The target is a PRD domain-containing protein from Eubacteriales.

Target sequence: MTIPGRPDGQPYRICRVIGNNYVLAHDDGGREIILRGLGIGFKKHPGDLVPARNVERIYAMRSPEHSSRLSKLLSDVPPEFLDVSTEIIETAEKQLGRRLSENVYITLTDHICFAVERMRNGITYPNQLLWEITNFYPAEYALGEQALDIIERRLGFRLARDEAGFIALHLVNAEIDGRMSDMVRITQFIRTIIEIVESYYDCKLDEQSLDYGRFITHLKFLGQRMTQNRYTPEDDNEFQSMVARRYRSDYECALQIREHLQESFDICLPPEEITFLTVHLHRLGLSMGFTKKEE

Starting minibinder sequence: GLSEEELEQRYIEAFGEALTLSDELQERATNLESVEAFLEEHGERIRELIEFGEKHGEMRLAINRFRQVVRDLIERYQ

Every structure and binding effect described here is computed rather than measured.

The binder's L19, in helix 1, rests against the target's F276. What verdict would you give L19S? Very favourable; predicted binding rises sharply, and this candidate becomes the running best. S19 still meets F276 and now also touches and hydrogen-bonds to the target's H280. A small hydroxyl probably suits the space beside that histidine better than leucine's bulky hydrocarbon.

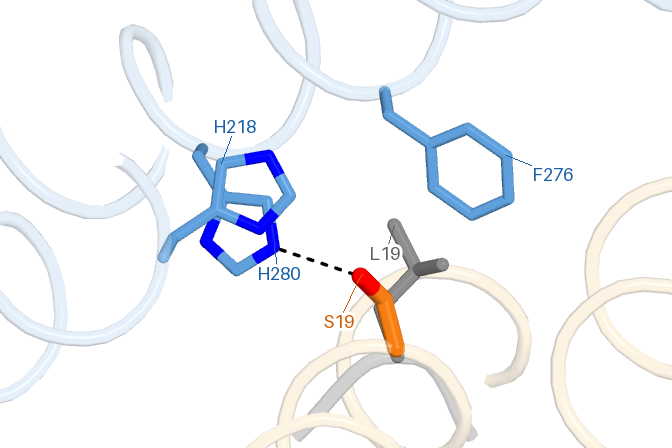
L19S with F276, H280 and H218, showing the old side chain in gray, the new one in orange and target residues in blue. Here and below, any dashes link polar atoms that lie close in one sampled model; the text counts only contacts that most of the models share.

N31, in a binder loop, lies against the target's R99. Does N31F make the binder less effective? No; it is predicted to be about equally effective, so the running best stands. The ring reaches beyond R99 to the target's L100, S101 and E102, but the extra contact apparently adds little.

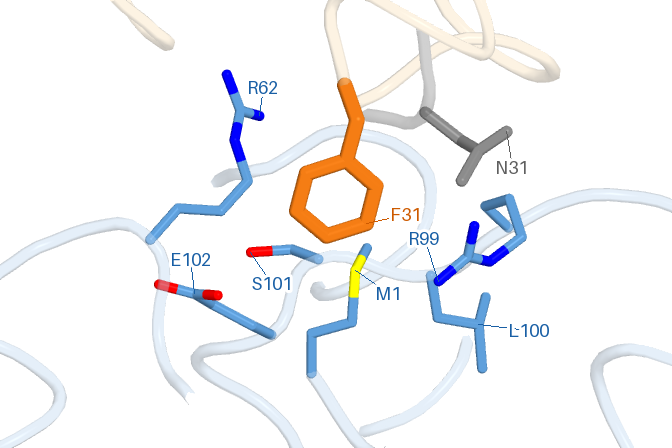
N31F beside the target's R99, L100, S101 and E102.

The binder's F15, in helix 1, nestles among the target's F239, T275, F276 and V279. Its R65, in helix 3, forms a salt bridge with the target's E273, touches F276 and lies near the like-charged R225. Does F15V/R65L leave binding intact? No, it severely impairs predicted binding and is set aside. V15 reaches only F239 and F276, while L65 keeps F276 without the salt bridge. Either loss could matter, and this candidate cannot separate them.

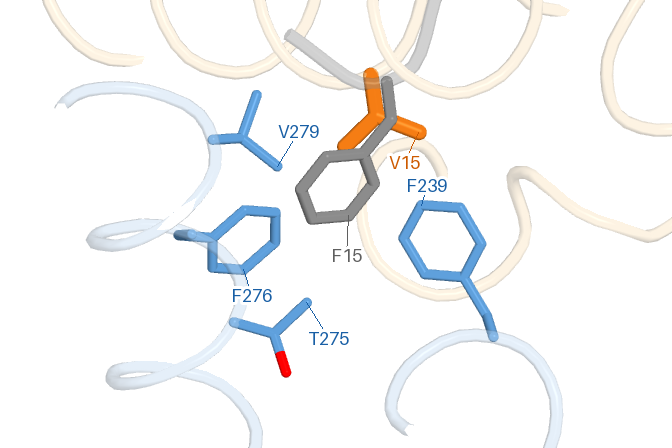
F15V among the target's F239, T275, F276 and V279.

How would you judge F15L alone, which puts leucine in place of the ring lying among those same target residues? Unfavourable; computed binding goes down, and F15 stays. Leucine retains the target's F239 and F276 but loses T275 and V279. Being hydrophobic seems insufficient here: the patch probably needs the reach and flat face of the ring.

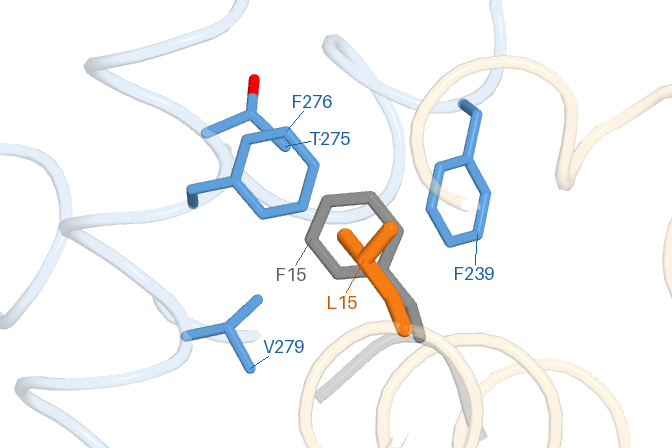
F15L with the target's F239, T275, F276 and V279.

Q26, in binder helix 1, leans on the target's F221. Does Q26I render the binder less effective? Yes, far less effective in the prediction, so Q26 is kept. Isoleucine also touches F221, and that contact alone does not explain the drop. Possibly a side chain branched close to the backbone fits the ring less well than flexible glutamine.

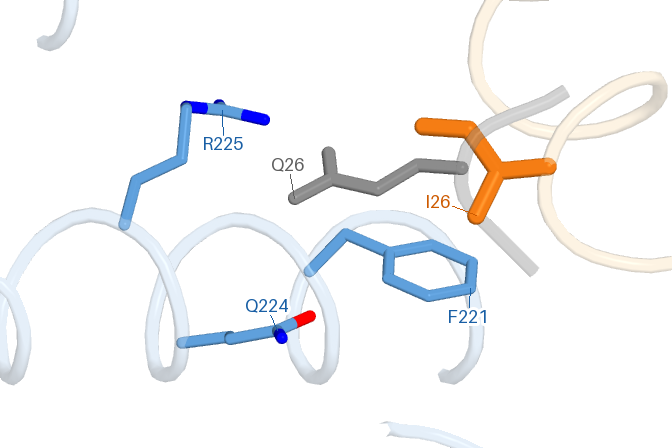
Q26I near the target's F221, Q224 and R225.

The binder's E8, early in helix 1, touches the target's M242 and forms a salt bridge with R245, while binder R65 pairs with E273 and touches F276. Does binding survive E8S/R65L unharmed? No, predicted binding weakens, and neither change is kept. S8 holds on to M242 alone, and L65 has no lasting contact with the target. Both salt bridges are gone, but the cost cannot be assigned to either change.

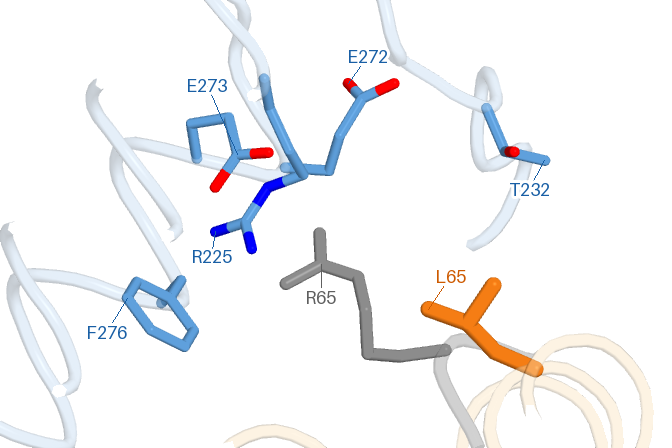
R65L near the target's R225, E272, E273 and F276.

R60, in binder helix 3, only grazes the target's E234, D235 and D236. What is your verdict on R60V? Unfavourable; modelled binding falls, and R60 remains. Valine makes no steady contact with the target. Opposite charges attract without tight packing, so arginine may help simply by being near this acidic stretch. Valine is also less suited to a helix.

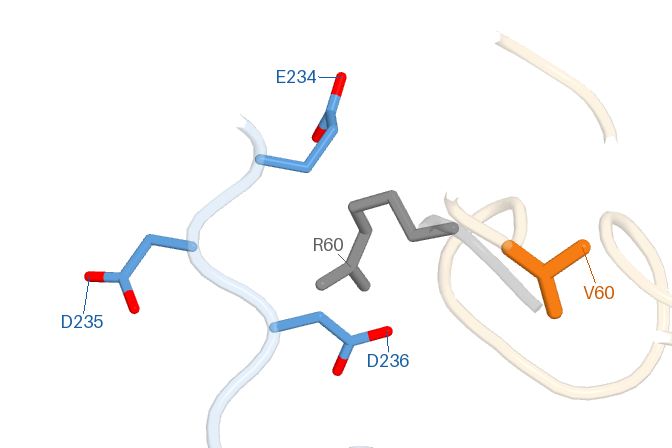
R60V opposite the target's E234, D235 and D236.

E17, in binder helix 1, just brushes the target's R283. Is the binder less effective with E17S? Yes, predicted binding is much weaker, and the change is dropped. Serine brushes R283 too, so direct contacts say little about why. Losing a negative charge near arginine may contribute, as may the disappearance of a salt bridge between binder E24 and target R214.

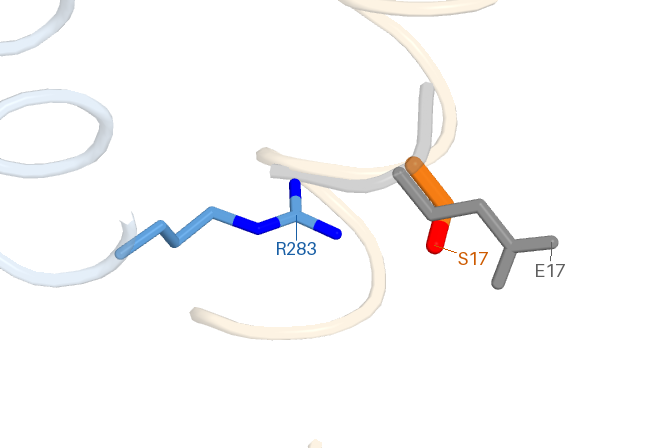
E17S and the target's R283.

Does E8Q, at the binder position that touches the target's M242 and pairs with R245, leave binding intact? No, it impairs computed binding, and the running best is unchanged. Glutamine keeps the M242 contact but loses the salt bridge. Since the two residues are similar in shape, the charge probably helps a side chain of this length.

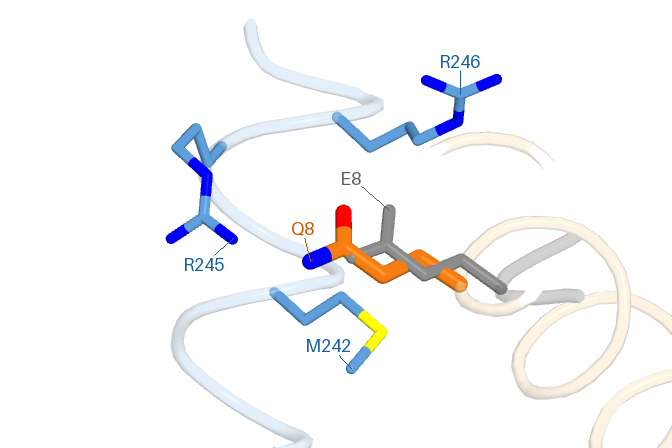
E8Q beside the target's M242, R245 and R246.

D23, in binder helix 1, sits against the target's H218 and hydrogen-bonds to it. How would you rate D23S? Very unfavourable; predicted binding drops steeply, so D23 stays. Serine preserves a hydrogen bond to H218 but no longer packs against it, and binder E24 loses its salt bridge to target R214. Aspartate's size or charge seems to supply something a hydroxyl cannot.

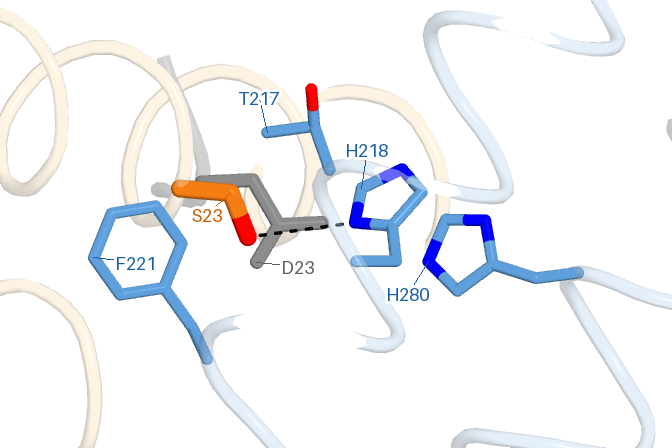
D23S with the target's T217, H218, F221 and H280.

Does F15D, replacing the binder ring held by the target's F239, T275, F276 and V279, make the binder less effective? Yes, far less effective by computation, and it is not kept. The candidate cannot be placed reliably on the target, so its contacts are unknown. Burying a short, charged side chain in a largely hydrophobic patch is likely to be costly.

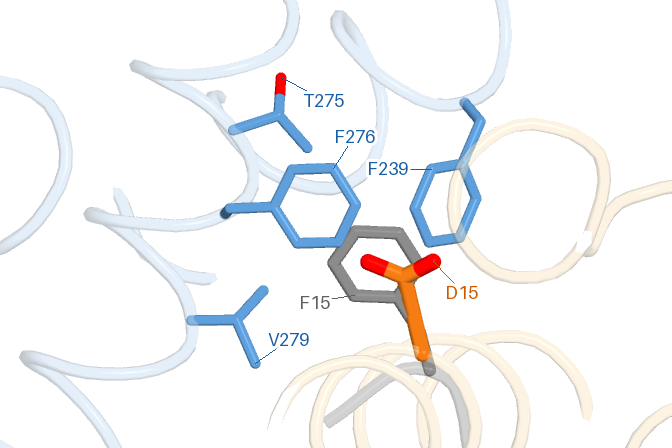
F15D laid onto the earlier design's pose, with the target's F239, T275, F276 and V279.

T20, in binder helix 1, touches the target's R214. Is binding intact after T20I? Yes, and it is predicted to improve, making this candidate the running best. I20 lies against both R214 and the target's R283. Arginine has a hydrocarbon stem beneath its charged tip, and the larger, nonpolar isoleucine plausibly makes better use of these surfaces.

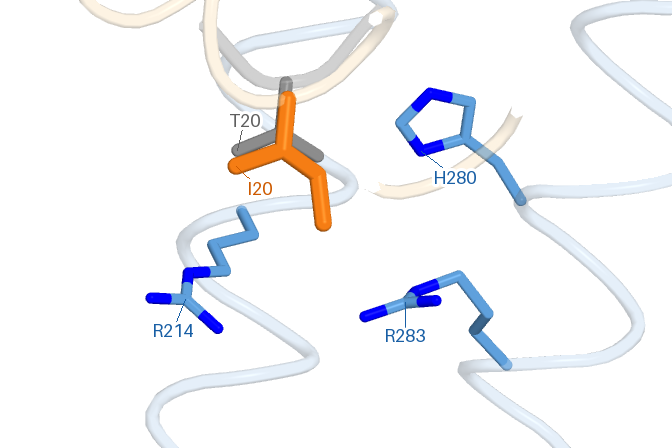
T20I near the target's R214, H280 and R283.

The binder's S19 touches the target's F276 and H280, with a hydrogen bond to the latter. What verdict does S19H deserve? Strongly unfavourable; modelled binding falls a long way, and S19 is retained. Histidine hydrogen-bonds to the target's H218 and H280 and packs against H218 and F276. Since leucine also fares far worse than serine, the site probably has little room for bulk, even with an added hydrogen bond.

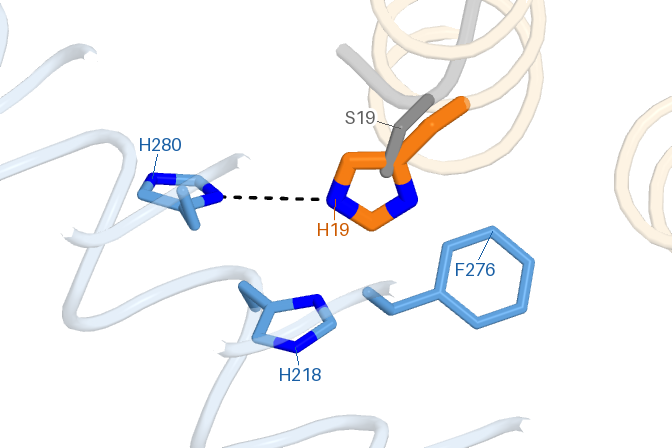
S19H among the target's H218, F276 and H280.

In the running best, loop residue N31 has no steady target contact, while R76, in helix 3, lies against the target's D177 and forms a salt bridge with it. Does N31S/R76K render the binder less effective? No; predicted binding is about the same, and the running best stands. S31 stays free of the target, and K76 only skims D177. Either that salt bridge matters little or its loss is offset, perhaps by the hydrogen bond gained between binder N64 and target E234.

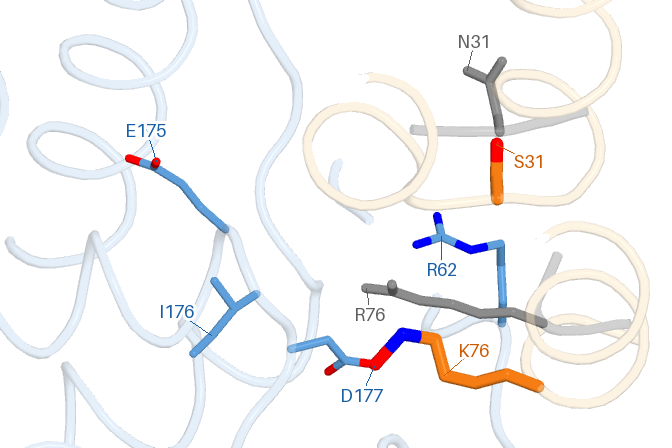
N31S/R76K with the target's R62, E175, I176 and D177.

The binder's E8 touches the target's M242 and pairs with R245, and its R76 pairs with the target's D177. Does E8T/R76K leave binding intact? Yes, and predicted binding improves, so both changes enter the running best. T8 keeps M242, K76 merely grazes the target's E175, and both salt bridges are lost, so the contacts do not explain the gain. Threonine may fit M242 better than serine or glutamine does, but neither change is tested alone, and the credit belongs to the pair.

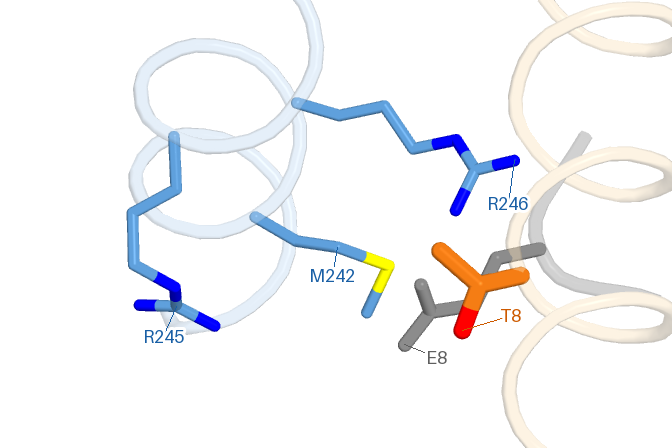
E8T beside the target's M242, R245 and R246.

The best design overall carries E8T/L19S/T20I/R76K. It is predicted to bind far better than the start, with a confidently modelled interface.

Final sequence: GLSEEELTQRYIEAFGEASILSDELQERATNLESVEAFLEEHGERIRELIEFGEKHGEMRLAINRFRQVVRDLIEKYQ

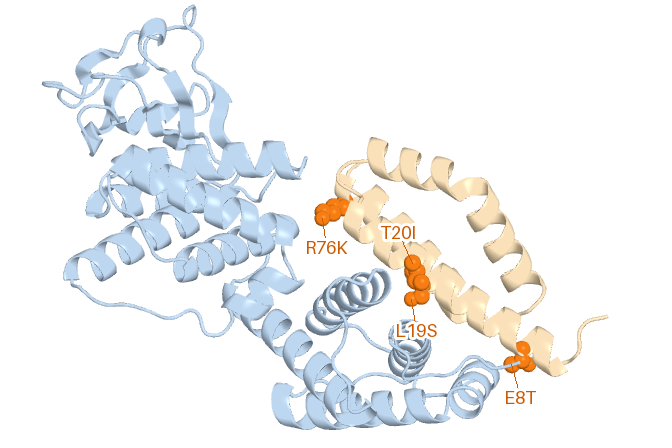
The final complex, with the target in pale blue, the binder in pale orange and side chains that differ from the start as orange spheres.

The predictions favour an interface carried mainly by binder helix 1. They prefer phenylalanine at 15 for the target's F239, T275, F276 and V279, a small hydrogen-bonding serine at 19 beside H280, and nonpolar isoleucine at 20 against R214 and R283. They also favour keeping the binder's E17 near R283, D23 on H218 and Q26 on F221. Binder Q9, I12, E27 and L61 make further contacts, though no candidate tests them.

In binder helix 3, arginine is preferred to valine at 60, near the target's acidic stretch. R65 seems worth keeping opposite the target's E273, although it is only ever replaced alongside another change. Binder T8 and K76 are favoured together, while position 31 appears tolerant.

For predicted binding, the things to avoid in the binder are a smaller or charged residue at 15, bulk at 19, serine at 17 or 23, isoleucine at 26 and glutamine at 8. On this target, a suitable fit appears to matter more than simply adding contacts.